Shaping an antibody Fv against a DUF192 protein

A loop tryptophan, held between an arginine and a phenylalanine of the antibody, marks this site on a DUF192 domain-containing protein from Hyphomicrobiales. Around it lie a hydrophobic patch, several glutamates and a short helix. Every structure here, and every gain, loss or neutral effect, is computed rather than measured.

The target sequence is: MIETVSGEARRFAMEYAITVGEREQGLMGRKLLGPDEGMIFDFGATQSAVMWMKNTILSLDMLFVNEKGEVVGVAERTQPYSEDIIPSPGPVRYVIEINGGRAQALGITPGSRVVQGLRPPS

The starting Fv is: VH: QVQLVESGGGVVQPGRSLRLSCAASGFTFSDYNMHWVRQAPGKGLEWVAVISYDGKKKYYTDSVKGRFTISRDNSKNTLYLQMNTLRAEDTAVYYCARDFQQVRPKYFRILPVWGKGTTVTVSS VL: DIQMTQSPSSLSASVGDRVTITCRASQSIGKYLNWYQQKPGKAPKLLIYAADSLESGVPSRFSGSGSGTDFTLTISSLQPEDFATYYCQQFKSKPATFGGGTKVEIK

Structure prediction before any mutation:
Amino acid sequence: MIETVSGEARRFAMEYAITVGEREQGLMGRKLLGPDEGMIFDFGATQSAVMWMKNTILSLDMLFVNEKGEVVGVAERTQPYSEDIIPSPGPVRYVIEINGGRAQALGITPGSRVVQGLRPPS
Amino acid sequence: QVQLVESGGGVVQPGRSLRLSCAASGFTFSDYNMHWVRQAPGKGLEWVAVISYDGKKKYYTDSVKGRFTISRDNSKNTLYLQMNTLRAEDTAVYYCARDFQQVRPKYFRILPVWGKGTTVTVSS
Amino acid sequence: DIQMTQSPSSLSASVGDRVTITCRASQSIGKYLNWYQQKPGKAPKLLIYAADSLESGVPSRFSGSGSGTDFTLTISSLQPEDFATYYCQQFKSKPATFGGGTKVEIK
């Protein structure tokens, strides 16, 4: 669950990419992603990160999230299949990918917080 | 806490072999692609080789292909460079370096973590 | 192979000076370029990745710019600890290649 800067709660059903193999796969080849679905990439440690859209059919919004769960940057409506580099705006631990345009539609901006669900349920 | 320590350098004659090791600590070694980069005395940096996190993909600069072999043992957190048929132009400080984490299948050759280097001298 | 040409090869500057180092790729590399700092006897240190992204712990006086073939590293106000050799490095294609380096010396 993500809380916007204005305090609005936004709920998503998330897949998790925690292992190297899961992060390599990501959402490549995915043709459908529901408006309240997404994927959380966990790098296991805070670090500078780069993302891209290689082999990715969907347009995605990317939320860059630090160790504390704060959204520190948003890359909106990324170009399908693009090999352009999308760097994090500093050290992050997580990247959350959702459908392109959903961040803007839901008011998810830098300063928003992931209040629940950064780790998969055990 | 993240640390890379190279060893195995020394003085050898042309045509001989050396094996370099790089001991990794403070991070999950098996999550990262690893590199060797060298620097000849008074010269710039030259990328030498990369090995994928699982050891399955290896790439080399042209000047070392067929002579050098990069390998890793993830159970020992150790990277290796086997250098055969050494030439005078292989004389350099050899650094091991850790890449960024891989996302979607690409080699992001961005090197945030370096060892202190080990010196290889090839002279007759 | 993509060739990386740095200029100047060396420069002398005073503390407080604005310093600009350039790097040119032999073909377009987008923003697939890094900058490293190396002090004598030490390993290189990553400063800038992806042309203009500042690595963690690097002072804000360092900045990068450029895309395609022409790239610039800028030090806005040179400090005593900034005297070093600077290398650019492309990572668009194999093999990764470095520029020849720019040595920044105290005047």

Residues are numbered sequentially along each chain, not by an antibody scheme. H: and L: mark the heavy and light chains, and unprefixed residues belong to the target. At the start, CDR-H3 lays H:V103 against F41, F43 and M51, while H:R104 and H:F108 meet the tryptophan, W52. The light chain covers S48, V50 and I85. Each trial modifies the best design so far, the parent, and is judged against it.

The first trial combines H:D99Q and H:P105S in CDR-H3, and predicted binding is stronger. H:99 has no lasting target contact in either form. The proline at H:105 rests on M28, whereas the serine only grazes W52. The H:R104 backbone gains a hydrogen bond to W52, while H:Y53 leaves E24 and H:F100 leaves A49. Removing proline may let the loop settle differently, but the two effects cannot be separated. Both substitutions enter the parent.

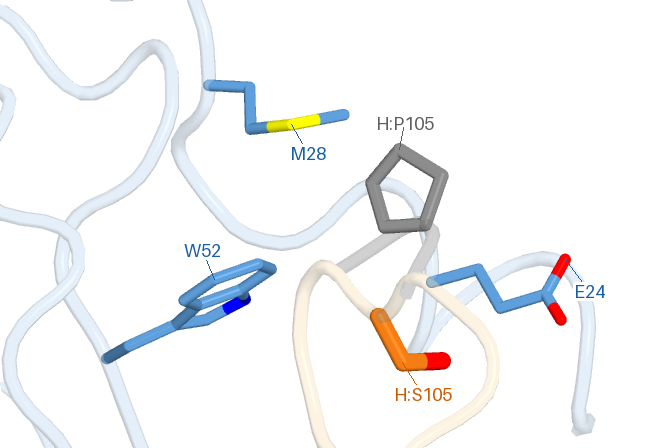
H:P105S near E24, M28 and W52, with the old side chain in gray, the new one in orange and target residues in blue. Here and below, any dashes link polar atoms that lie close in one sampled model; some don't hold up in repeat predictions, and the text doesn't count them.

H:F100M is predicted to improve binding. The phenylalanine lies against S48 and V50, and methionine reaches A49 as well, perhaps because a flexible chain follows this loop better than a rigid ring. Nearby, H:Q101 trades hydrogen bonds with R23 and the F43 backbone for a main-chain bond with V50. It and H:Y32 now touch Q47, although the H:V103 backbone loses a bond to W52. The methionine is kept.

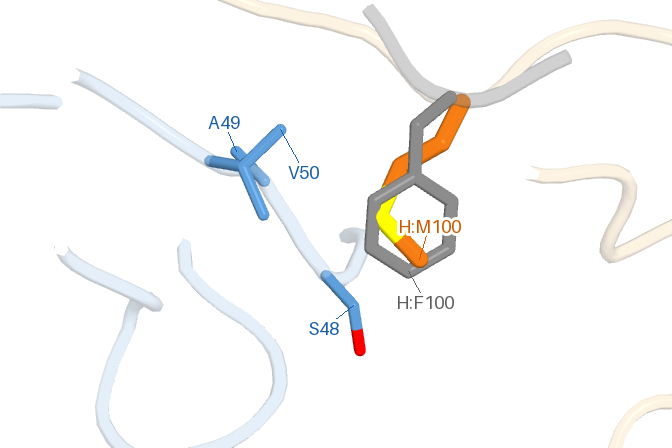
H:F100M beside S48, A49 and V50.

With H:R104G and L:Y32F together, predicted binding is much weaker. The arginine forms a salt bridge with E97, lies against M28 and donates a hydrogen bond to the W52 backbone. Glycine makes only main-chain bonds, to R23, E24 and W52. In CDR-L1, phenylalanine preserves the tyrosine's contacts with W52 and I85 but cannot bond to the E83 backbone. Losing the arginine seems the greater disruption, though this trial does not isolate it. The parent stands.

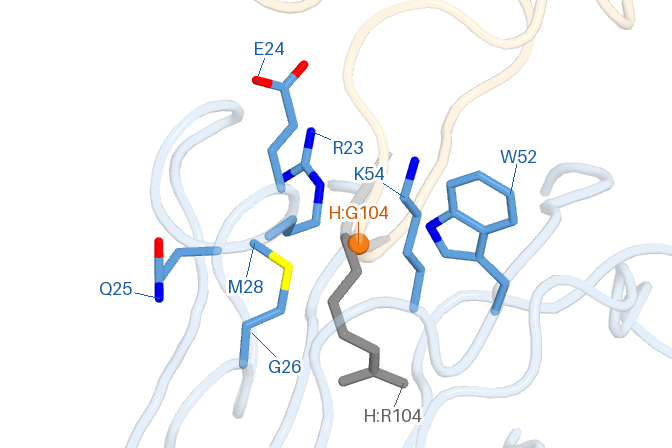
H:R104G with R23, E24, M28, W52 and neighboring target residues.

Predicted binding is improved by H:V103I. Isoleucine retains the valine's contacts with F41, F43 and M51 and its main-chain bond with V50, and also reaches V95. The extra carbon probably fills spare room in this hydrophobic pocket. This design becomes the parent.

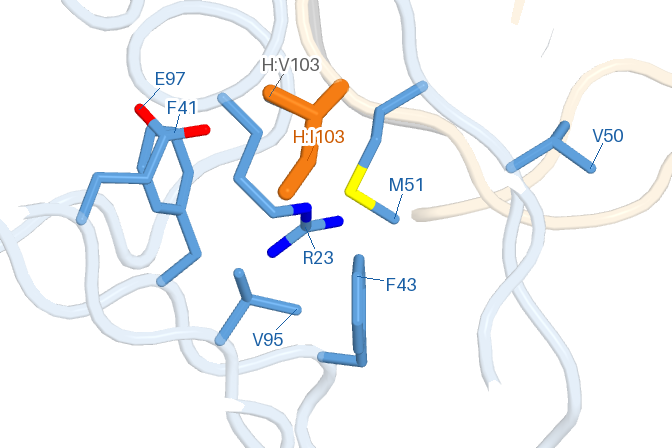
H:V103I among F41, F43, M51 and V95.

The next trial pairs H:I103V with H:S105I, and predicted binding is sharply reduced. Returning to valine gives up V95, while isoleucine at H:105 touches W52 as serine does. The reversal presumably explains some of the loss, and a branched side chain at H:105 may also strain the loop, although the contacts do not show this. Neither is retained.

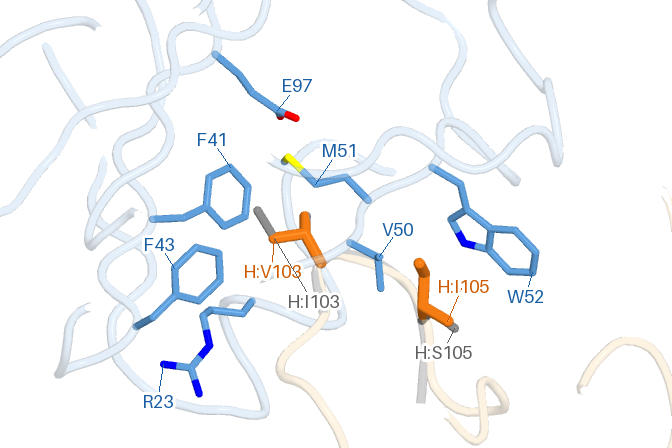
H:I103V and H:S105I near F41, F43, M51 and W52.

H:Y53Q with L:K92R leaves predicted binding essentially unchanged. In CDR-H2, glutamine takes over the tyrosine's contact with V20. In CDR-L3, arginine forms a salt bridge with E83, which lysine only brushes, and elsewhere H:F108 gains M51. The salt bridge may be worth little, or may offset a cost at H:53. The parent stays as it is.

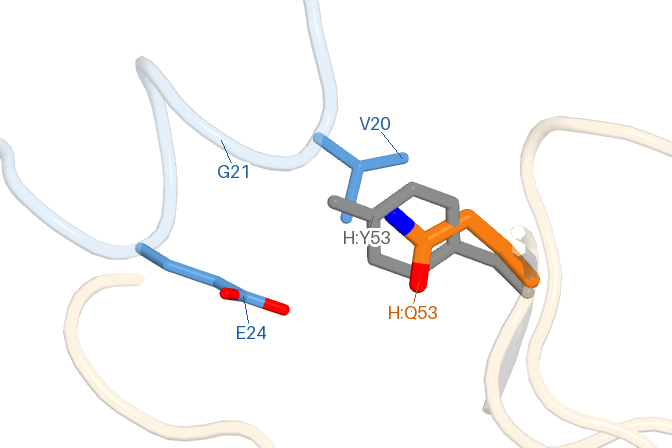
H:Y53Q near V20, G21 and E24.

Predicted binding is also about the same with H:Q102S. Both glutamine and serine touch V50, suggesting that the long amide side chain adds little at this CDR-H3 position. Glutamine remains.

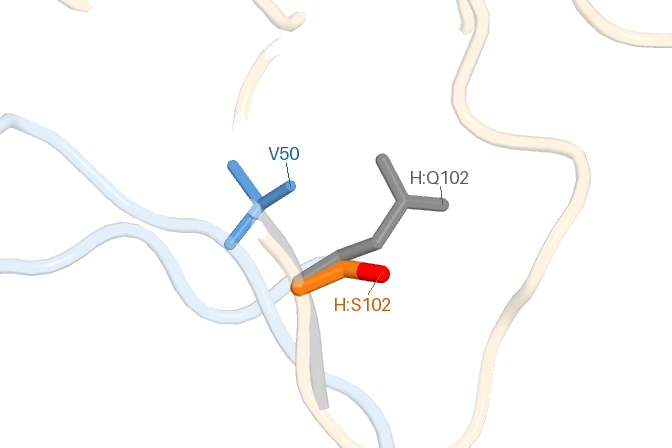
H:Q102S beside V50.

H:F108E is predicted to impair binding severely. The phenylalanine spans V50, W52 and I85, but glutamate touches only V50. Contacts of H:Y32 with Q47, H:M100 with V50 and H:K106 with E24 also disappear. A carboxylate is costly to remove from water and is probably a poor partner for this nonpolar surface. The substitution is discarded.

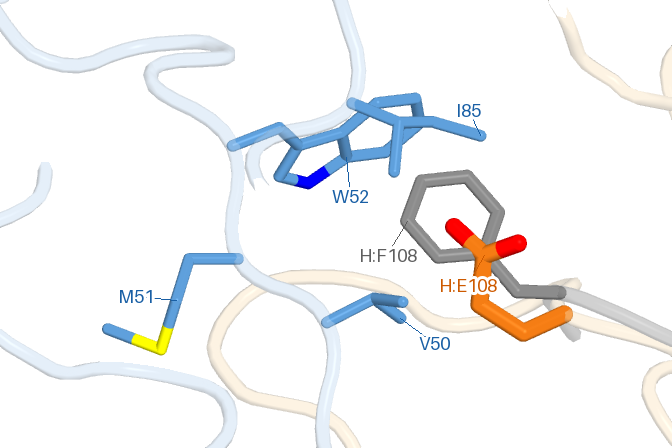
H:F108E facing V50, M51, W52 and I85.

For L:S53A in CDR-L2, predicted binding is largely unchanged. Alanine rests against P87 just as serine does, so the hydroxyl appears dispensable. The parent keeps its serine.

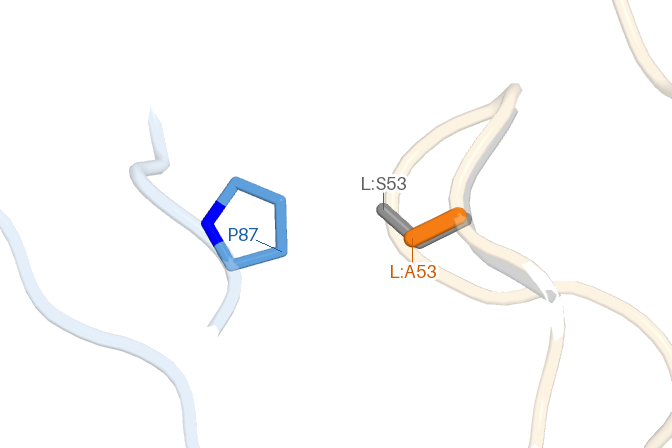
L:S53A next to P87.

The framework substitution L:Y49W has little effect on predicted binding. Tyrosine and tryptophan both cover S48, V50 and P87, and the larger ring finds no new partner. It is not adopted.

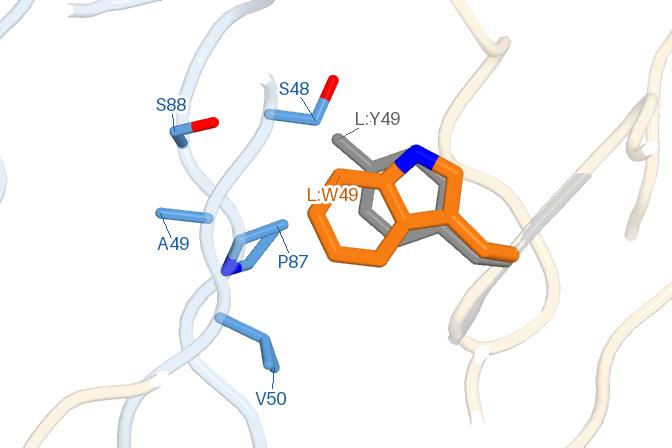
L:Y49W against S48, V50 and P87.

With L:S53T, predicted binding again stays level. Threonine keeps the serine's contact with P87, and its added methyl group brings no evident benefit. The parent is retained.

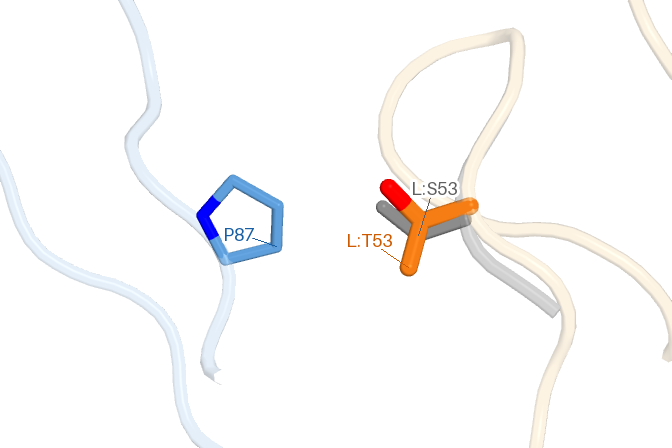
L:S53T next to P87.

When H:Y53L accompanies H:R104F, predicted binding is far weaker. In the parent, the tyrosine touches V20 and the arginine links M28, W52 and E97. The variant cannot be placed reliably on the target, so its contacts are unknown. Phenylalanine cannot form the arginine's salt bridge, but the leucine may share responsibility. Both are dropped.

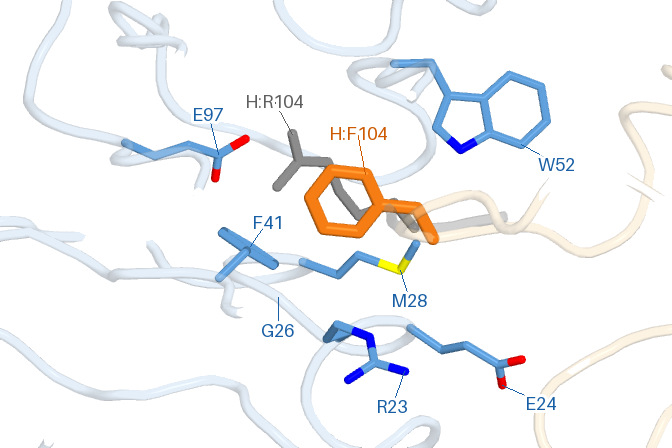
H:R104F with R23, M28, W52, E97 and surrounding target residues.

On its own, H:Y53M greatly reduces predicted binding. Methionine still touches V20 in place of the tyrosine, and H:F108 gains M51, so the contacts do not explain the loss. Nor is a ring clearly required, since glutamine is tolerated here in the company of L:K92R. Tyrosine stays.

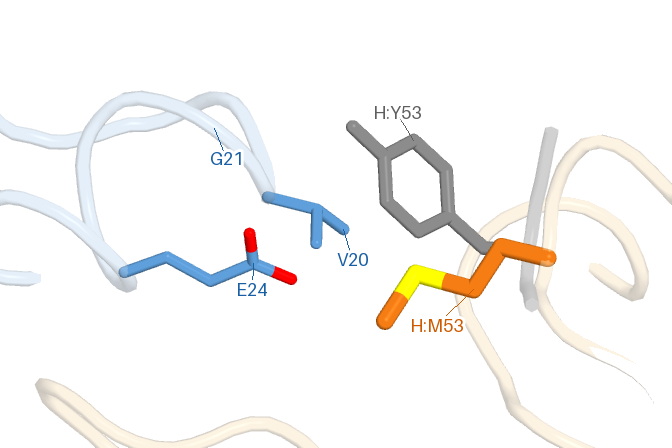
H:Y53M near V20, G21 and E24.

Predicted binding is much weaker with H:R104D. Aspartate keeps the main-chain bonds to R23 and W52 and adds a bond to the L27 backbone, but loses M28 and replaces the E97 salt bridge with a nearby like charge. New interactions, including H:S105 with E24 and L:K92 with E83, do not compensate. All three variants lacking this arginine fare badly, consistent with a need for a long, positive side chain. The parent is unchanged.

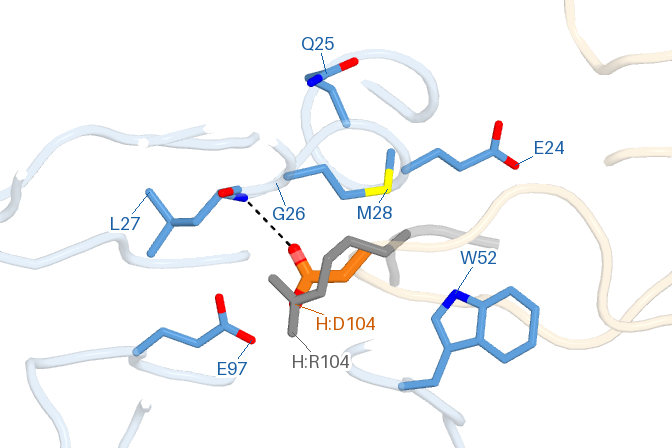
H:R104D near L27, M28, W52 and E97.

Together, L:Y32F and L:S53A are predicted to improve binding. Phenylalanine keeps W52 and I85 while giving up the hydrogen bond to the E83 backbone, and alanine keeps P87. Because L:S53A alone is neutral, the gain probably comes from L:Y32F or from the pairing. The hydroxyl may cost more to bury than its bond repays. This result also points to H:R104G as the cause of the earlier loss involving L:Y32F. Both substitutions are carried forward.

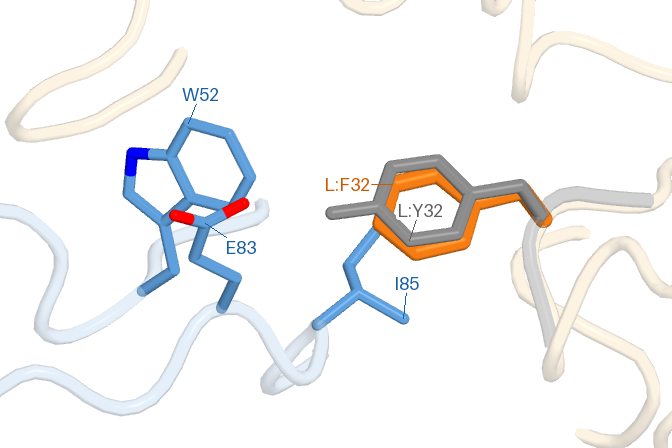
L:Y32F beside W52, E83 and I85.

H:D31G with H:F108V makes predicted binding weaker. In CDR-H1, aspartate rests on V20, whereas glycine only skims V20 and R23. Valine at H:108 keeps W52 but loses V50 and I85. H:S105 shifts from W52 toward E24 and K54, while H:Q102 leaves V50 and H:K106 leaves E24. Both smaller residues cover less of the target, so either could contribute. Neither is kept.

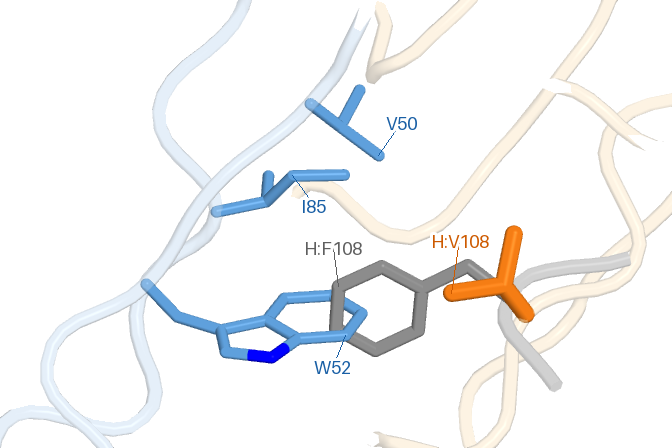
H:F108V near V50, W52 and I85.

The best design overall carries H:D99Q, H:F100M, H:V103I, H:P105S, L:Y32F and L:S53A. Its interface is modelled with confidence, and its predicted binding is much stronger than that of the starting Fv.

Its sequence is: VH: QVQLVESGGGVVQPGRSLRLSCAASGFTFSDYNMHWVRQAPGKGLEWVAVISYDGKKKYYTDSVKGRFTISRDNSKNTLYLQMNTLRAEDTAVYYCARQMQQIRSKYFRILPVWGKGTTVTVSS VL: DIQMTQSPSSLSASVGDRVTITCRASQSIGKFLNWYQQKPGKAPKLLIYAADALESGVPSRFSGSGSGTDFTLTISSLQPEDFATYYCQQFKSKPATFGGGTKVEIK

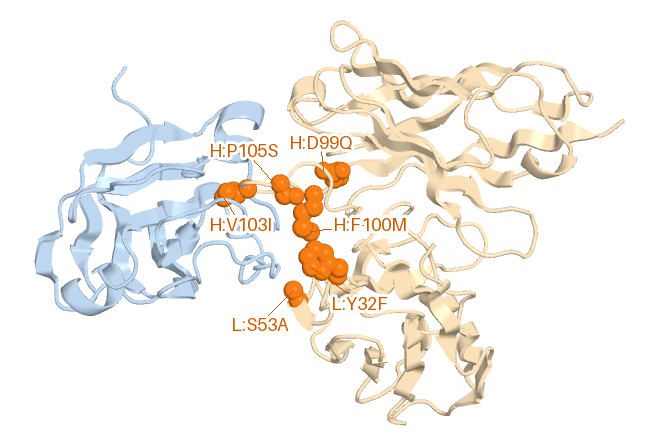
The final complex, with the target in pale blue, the binder in pale orange and the side chains that differ from the start as orange spheres.

The predictions favor an interface carried by CDR-H3. They call for arginine at H:104 to pair with E97, isoleucine at H:103 to fill the pocket of F41, F43, M51 and V95, and a broad aromatic ring at H:108 across V50, W52 and I85. Flexible methionine at H:100 suits the stretch from S48 to V50. Serine at H:105 and phenylalanine at L:32 are also favored, though each is tested only alongside another substitution. H:102, L:49 and L:53 tolerate the alternatives tried without benefiting from any one alone. The models argue against removing or reversing the charge at H:104, placing an acid or possibly a small residue at H:108, and putting methionine at H:53. Throughout, an added hydrogen bond or salt bridge is no guarantee of stronger predicted binding.